Fitting a nanobody to a C40 family peptidase

This site posed a problem of mixed chemistry. Its strands and loops offered greasy side chains interspersed with exposed backbone groups and a few positive charges, so a binder had to cover nonpolar surface without stranding polar atoms that would otherwise hydrogen-bond to water. The target was a C40 family peptidase from Terrisporobacter mayombei, possibly a single domain of it, and the binder was a 125-residue nanobody. Every structure here was computed, and every statement about binding was inferred from those models without any measurement.

Target sequence: MKHKVQTPRVSRDQYKVGKSVSKSNLQPGDLIFSSTRSDGTVTHVGIYVGNSQMIHAPNSKSVVKKVDINNSYWNSVYVGAKRIL

Starting nanobody: QVQLVESGGGSVQAGGSLRLSCAASGSGGTLLQMGWFRQAPGKEREGVAALITAVGRTYYANSVKGRFTVSLDNAKNTVYLQMNSLKPEDTALYYCAAVAASYPGGEVVSVNAYWGQGTQVTVSA

In silico complex, binder last:
């Protein structure tokens, strides 16, 4: 018996809302998308709060954490940003 | 699917105040942000005020700082825009907006934006 998981394979399609924003143009309220997968599938969303910081929820069970988006880890998993509000 | 219903628009003379309300209902995941946009005739839609729902942090357009306050009542799933010291240039159709994310299995799989139909604010000189 085969189990087939239907998820988007193109990370852009997972977060098609808003206008694309470059990392250098981030403003408070911008959404930051990250991938912890080798295929680039977006797995995480955070919210930029200024001063190179974002607030993120690592999954639905996690508390909100404030992190530096320019440290080596978060820089390596960065996919893109969108401005909606 | 999140549904947003605005109320509280109307006409007021310059210097007056209005309070807009936006009630959110339905299910679209975890609300990340809620806020307000506006569009005046012949102009592009612009952001007015927003908040990050988890921590209550707020952001404002420069044109409304010090005059408008956005707030959230979590118990009612309702965001408010208190508008004080209104000016004729604040005349616009005001839209509520919300951003929600879905985390089935603990990873984000979708982020969606939702908009209301708008409520008219008219400020006469």
């Amino acid at each position: 018996m085969k189990h087939k998981v239907q998820t988007p394979r193109v990370s852009r399609d997972q977060y098609k809302v808003g206008k694309s924003v470059s990392k250098s143009n981030l403003q408070p309220g911008d959404l930051i998308f990250s991938s912890t997968r080798s295929d680039g599938t977006v797995t995480h969303v955070g919210i930029y709060v200024g001063n190179s910081q974002m607030i993120h929820a690592p999954n639905s069970k996690s508390v909100v954490k404030k992190v530096d988006i320019n440290n080596s880890y978060w820089n390596s998993v960065y996919v893109g940003a969108k401005r909606i509000l | 699917q999140v549904q947003l219903v605005e109320s509280g628009g109307g006409s007021v003379q310059a210097g007056g105040s209005l309070r807009l309300s936006c009630a959110a209902s339905g299910s679209g995941g975890t609300l990340l942000q809620m806020g307000w946009f506006r569009q005046a005739p012949g102009k592009e839609r612009e952001g007015v005020a927003a908040l990050i729902t988890a921590v209550g942090r707020t952001y404002y357009a420069n044109s409304v700082k010090g005059r408008f306050t956005v707030s959230l009542d979590n118990a009612k799933n309702t965001v408010y825009l208190q508008m004080n010291s209104l000016k004729p240039e604040d005349t616009a159709l005001y839209y509520c907006a919300a951003v929600a994310a879905s985390y089935p299995g603990g990873e984000v799989v979708s982020v969606n934006a939702y908009w209301g139909q708008g409520t008219q604010v008219t400020v006469s000189a």

Numbering runs sequentially along each chain, with no antibody scheme. At the start, the nanobody's CDR1 and framework Phe37 met the target's C-terminal Leu85, while CDR2 lay over target Pro28, Gly29, Ile47, Val49 and Ile55. CDR3 ran along target Val42 to Val45, formed a salt bridge from its Glu107 to target Arg37, and reached target Val17 and Phe33. Each round edited the best design so far, called the parent, and was compared with it.

Round 1 made A113R in CDR3, and predicted affinity rose. Alanine had touched only target Val17. Arginine kept that contact, packed against target Ile84 and hydrogen-bonded to its backbone. The side chain probably suited this spot because it combines a nonpolar stem with a tip that donates hydrogen bonds. This variant became the parent.

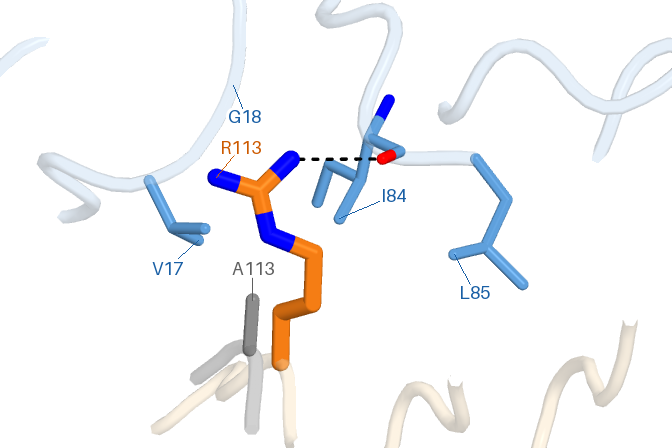
A113R beside target Val17, Ile84 and Leu85, with the old side chain gray, the new one orange and target residues blue. In every panel, a dashed line is a polar contact in that particular model; the text goes by what most predictions agree on, which may be fewer bonds.

In round 2, Q33W/V109A was predicted to destabilize the complex. Gln33 in CDR1 had hydrogen-bonded to the backbone of target Gly29 and packed on Leu85. Tryptophan covered target Ile84 and Leu85 but gave up the bond, and the binder's Val99 lost Leu85. Ala109 in CDR3 merely grazed target Gln14. The exchange at position 33 looked the likelier cost, though this pair alone could not establish that.

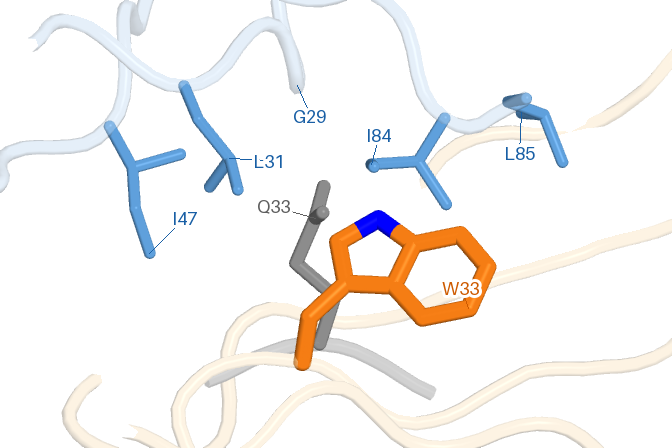
Q33W with target Gly29, Ile84 and Leu85.

Round 3 tried G35I/A54M/A97I/G106L, and predicted affinity fell. Ile35 in CDR1 reached target Ile84, and Met54 in CDR2 reached target Ala57 and Val64, while Ile97 and Leu106 in CDR3 made only glancing contact. Meanwhile the binder's Gln33 and Val99 both stopped packing on target Leu85. The added bulk may have disturbed existing packing, but no single edit could be blamed.

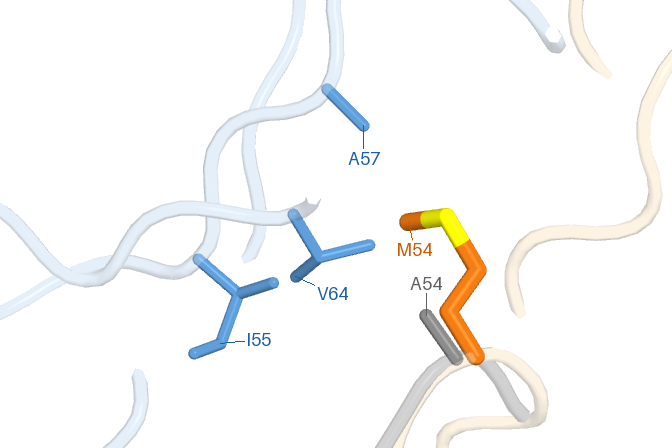
A54M among target Ile55, Ala57 and Val64.

S110P, in round 4, lowered predicted affinity. Neither serine nor proline held a steady target contact at this CDR3 position, yet the pose shifted. The binder's Glu107 and Val108 came off target Thr43, breaking the backbone hydrogen bond from Val108. Proline restricts backbone geometry and lacks an amide hydrogen, so it plausibly disturbed the neighboring stretch of loop.

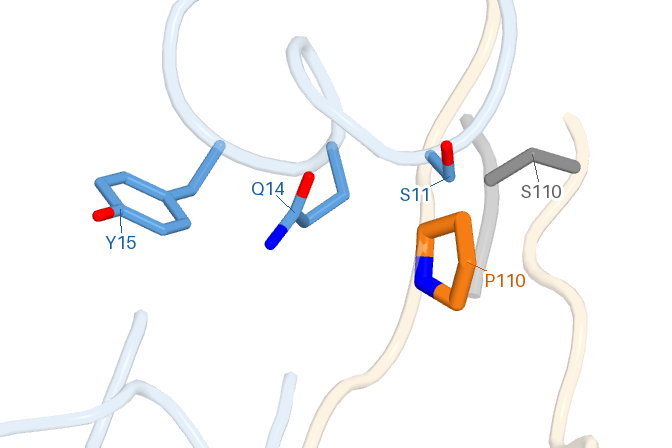
S110P near target Ser11, Gln14 and Tyr15.

With A54V/V108L in round 5, the complex was predicted to be less stable. Val54 gained packing on target Val64. Leu108 kept the backbone bond to target Thr43 and the packing from Thr43 to Val45, but lost Val42. Valine's compact shape may have fitted this strand better, although the two edits were not separated.

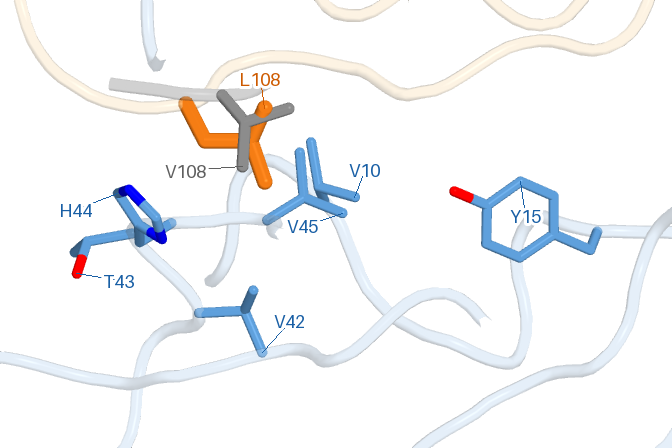
V108L against target Val42, Thr43, His44 and Val45.

Round 6 combined Q33F/A97V/Y103M/R113Y, and predicted affinity dropped sharply. The variant could not be placed reliably on the target, so there were no new contacts to read. The edits removed the binder side chains that had bonded to the backbone of target Gly29 and Ile84, along with the Tyr103 ring that had rested on target Val45. Those losses may have compounded.

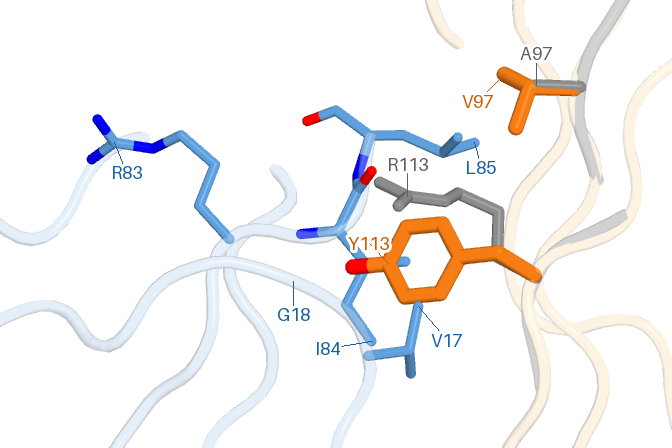
R113Y and A97V laid onto the parent's pose, near target Val17, Ile84 and Leu85.

The CDR3 pair E107P/V111I was predicted to weaken binding in round 7. Ile111 extended valine's contact with target Phe33 to Leu31 and Val45. Pro107 still touched target Thr43 but could not form the salt bridge to Arg37, and the binder's Val108 lost its backbone bond to Thr43 and its packing on His44 and Val45. Those losses seem to have outweighed the extra nonpolar contact.

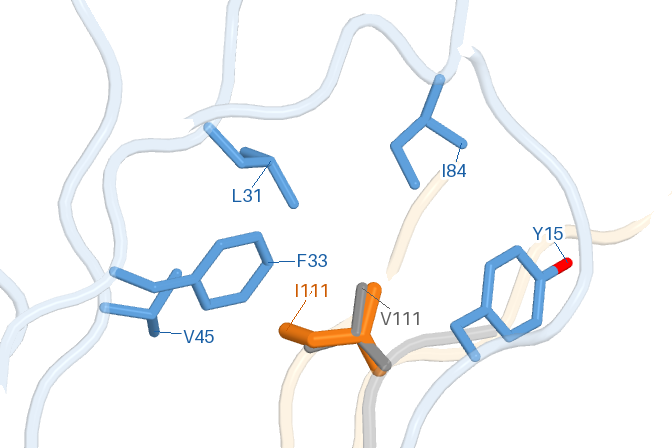
V111I with target Leu31, Phe33 and Val45.

Round 8 introduced Q33R/V109K, and predicted affinity fell steeply. Arg33 retained the bond to target Gly29 but packed on Ile84 instead of Leu85, which the binder's Val99 also lost. Lys109 only brushed target Tyr15. Bringing positive charges near largely nonpolar surface may have been costly, and keeping the Gly29 bond was evidently not enough.

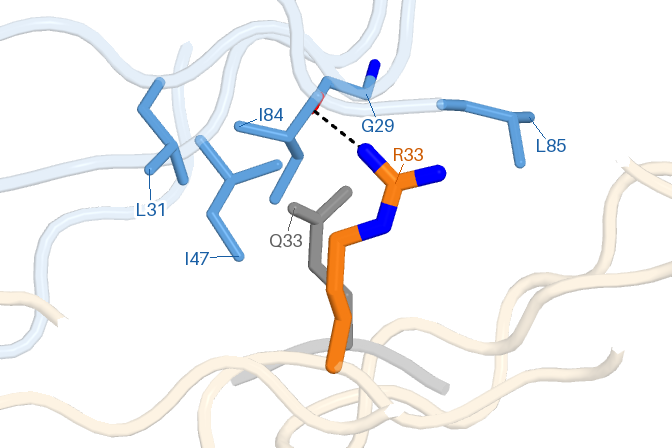
Q33R with target Gly29, Ile84 and Leu85.

In round 9, V111T was predicted to destabilize the complex. Threonine kept valine's contact with target Phe33, added Leu31 and hydrogen-bonded to the backbone of target Gln14. The two side chains are nearly the same shape, so the likely penalty was placing a hydroxyl beside hydrophobic residues, a desolvation cost the new bond did not repay.

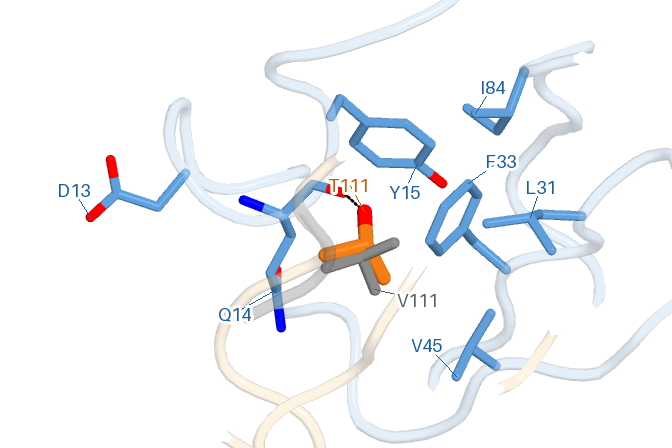
V111T with target Gln14, Leu31 and Phe33.

V109A on its own, in round 10, left predicted affinity essentially unchanged, and the parent stayed. Neither side chain had a steady hold on the target. This pointed to Q33W as the source of the decline in round 2.

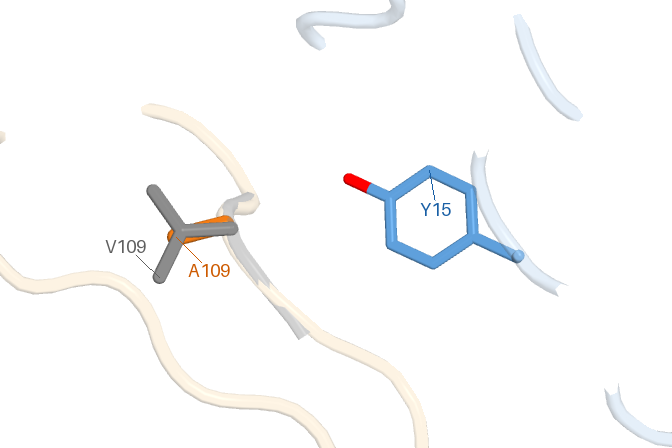
V109A near target Tyr15.

Round 11 made L32I/R57I/V111I/R113V, and predicted affinity held about level. In CDR1, Ile32 traded target Leu31 and Val45 for Ile47. In CDR2, Ile57 packed on target Val49 where arginine had bonded to its backbone. Ile111 added target Val45, and Val113 kept target Val17 and Ile84 without the hydrogen bond. Nonpolar packing may have offset the lost bonds, but individual gains and losses were hidden. The parent was retained.

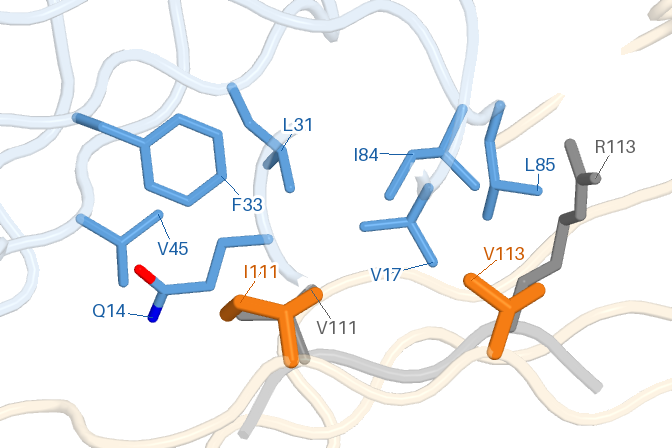
V111I and R113V with target Val17, Phe33, Val45 and Ile84.

The CDR2 pair V55T/T58Y raised predicted affinity in round 12. Thr55 packed on target Ile55 as valine had. Thr58 had made no steady contact, whereas Tyr58 lay over target Pro28 and Gly29, taking over from the binder's Tyr59, and the binder's Arg57 lost its bond to target Val49. Proline and glycine offer a good seat for an aromatic ring, so Tyr58 was a plausible contributor, though it was not tested alone. Both edits went into the new parent.

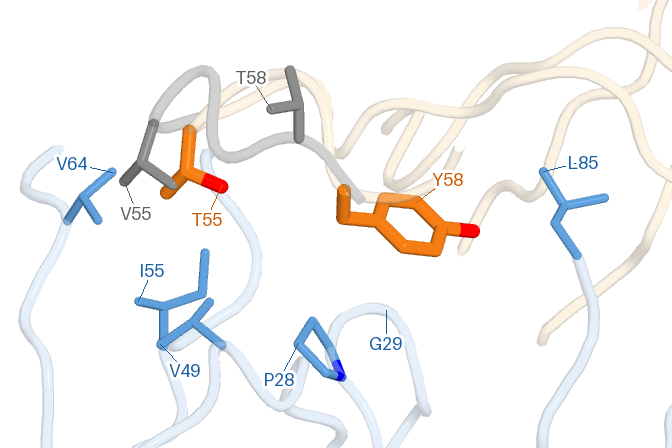
V55T and T58Y with target Pro28, Gly29, Val49 and Ile55.

Round 13 applied L31P/Y58T/V109K/V111I, and predicted affinity fell a long way. Restoring Thr58 handed target Pro28 and Gly29 back to the binder's Tyr59. Ile111 added target Tyr15 and Val45, Lys109 only skimmed target Gln14, and Pro31 in CDR1 stayed clear of the target, like the leucine before it. Losing the ring may have mattered, as might the proline or the charge. Lys109 had also been present in the steep fall of round 8.

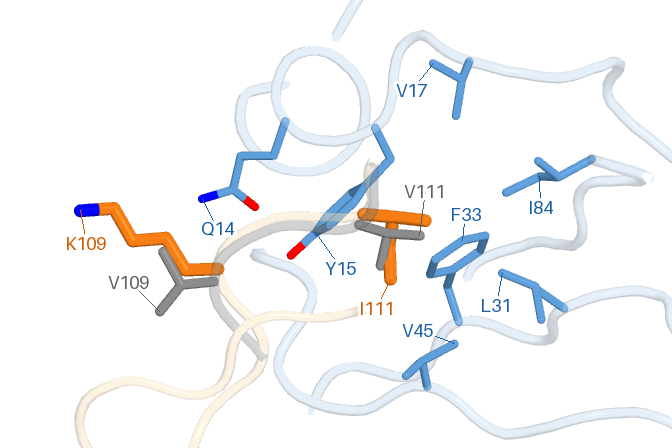
V111I and V109K with target Gln14, Tyr15, Phe33 and Val45.

Q33W alone, in round 14, was predicted to destabilize the complex severely. Tryptophan again exchanged the bond to target Gly29 for packing on Ile84 and Leu85. The pose shifted, taking the binder's Tyr58 off target Pro28 and Gly29 and its Val99 off Leu85. This parent apparently could not accommodate the indole without sacrificing other contacts.

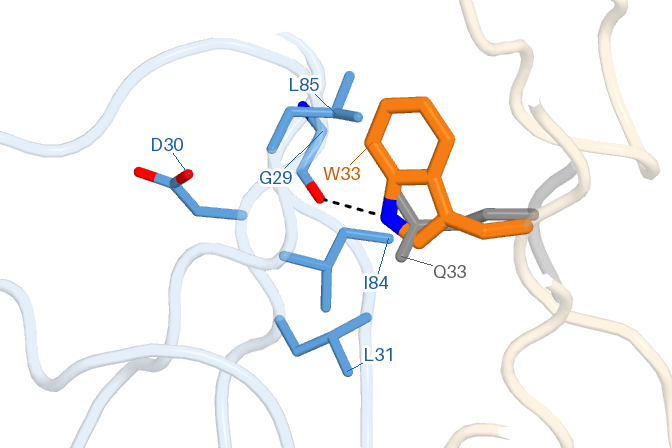
Q33W beside target Gly29, Leu31, Ile84 and Leu85.

Round 15 paired V109A/S110M, and predicted affinity dropped heavily. Ala109 grazed target Gln14 much as valine had, and Met110, like serine, found no steady partner. Over in CDR2, Tyr58 lost target Pro28 and Gly29, and the binder's Arg57 came close to the like charge of target Lys66. The local contacts did not explain so large a fall.

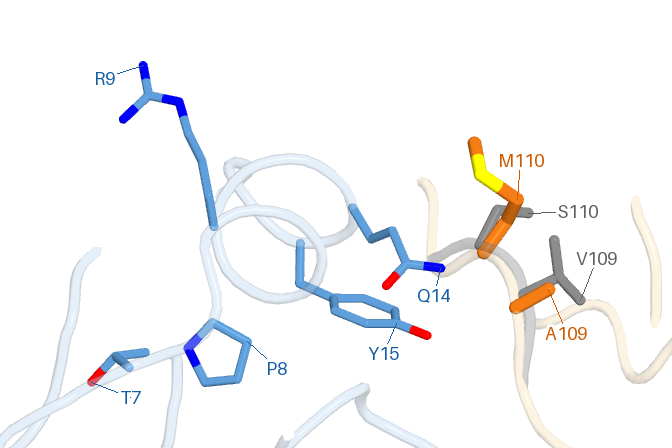
V109A and S110M near target Arg9, Gln14 and Tyr15.

In round 16, Y58E lowered predicted affinity. Glutamate made no steady contact where tyrosine had covered target Pro28 and Gly29, and a new contact from the binder's Arg57 to Pro28 did not make up the difference. This single edit supported the idea that the patch favored a ring, since it offers a carboxylate no complementary charge.

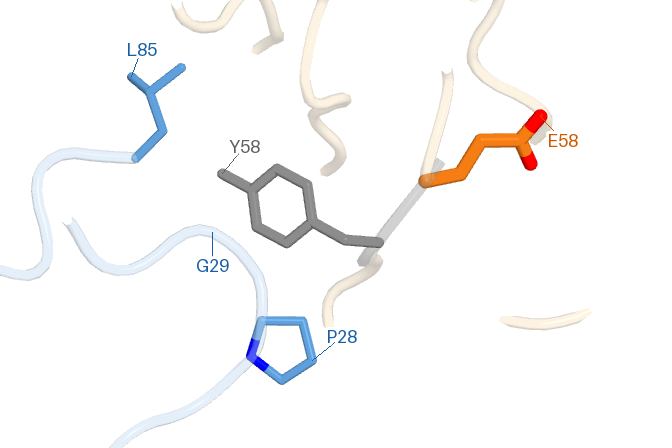
Y58E near target Pro28, Gly29 and Leu85.

Round 17 brought together Q33W/R57P/V109A/S110M, which was predicted to stabilize the complex. The pose shifted, and Trp33, without glutamine's bond to target Gly29, packed on target Ile47 as well as Ile84 and Leu85. Ala109 formed a backbone hydrogen bond with target Val42 and packed from Val42 to His44, while the binder's Val108 left Val42. Met110 settled on target Gln14. Pro57, like the arginine it replaced, had no steady contact.

The other edits in this set had lowered predicted affinity in rounds 14 and 15. Pro57 may have shaped CDR2 for the new pose, or removed an awkward charge, but it was never tried alone, and the other edits may equally have needed one another. The whole set was carried forward.

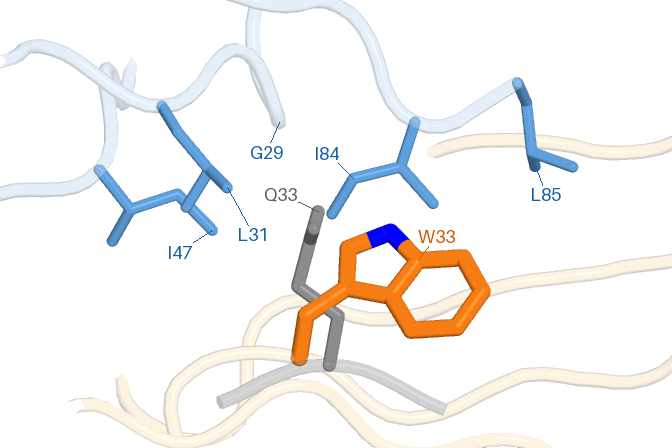
Q33W with target Ile47, Ile84 and Leu85.

That variant was the best of the run, with a confidently modelled interface and predicted affinity far above that of the start. It carried Q33W/V55T/R57P/T58Y/V109A/S110M/A113R.

Final nanobody: QVQLVESGGGSVQAGGSLRLSCAASGSGGTLLWMGWFRQAPGKEREGVAALITATGPYYYANSVKGRFTVSLDNAKNTVYLQMNSLKPEDTALYYCAAVAASYPGGEVAMVNRYWGQGTQVTVSA

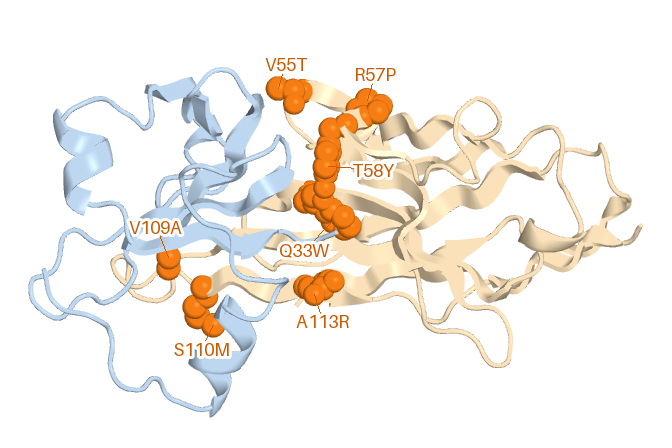
The whole final complex, with the target pale blue, the binder pale orange and side chains that differ from the start as orange spheres.

Taken together, the predictions favored nonpolar cover for the target's Ile47, Ile84 and Leu85, shared among the binder's Trp33, Phe37, Tyr59 and Val99. Tryptophan was favored only alongside the changes at 57, 109 and 110, and otherwise glutamine fared better. Target Pro28 and Gly29 suited an aromatic ring at binder position 58, with Ile52 packing beside it.

In CDR3, the models favored backbone pairing with the target around Val42 and Thr43, finally through a small Ala109. They retained Glu107 opposite target Arg37, and Tyr103 bonded to the backbone of target Val45 and Ala57. Position 111 suited a hydrophobic side chain against target Phe33. Position 113 did better with arginine than alanine beside target Val17, although its bond to Ile84 did not persist in the final pose.

The predictions argued against proline at binder position 110, a hydroxyl at 111 and a carboxylate at 58. From combined edits, and so less certainly, they also disfavored proline at 107, lysine at 109 and enlarging several small residues at once. Added contacts often failed to raise predicted affinity when existing packing or backbone pairing was lost along the way.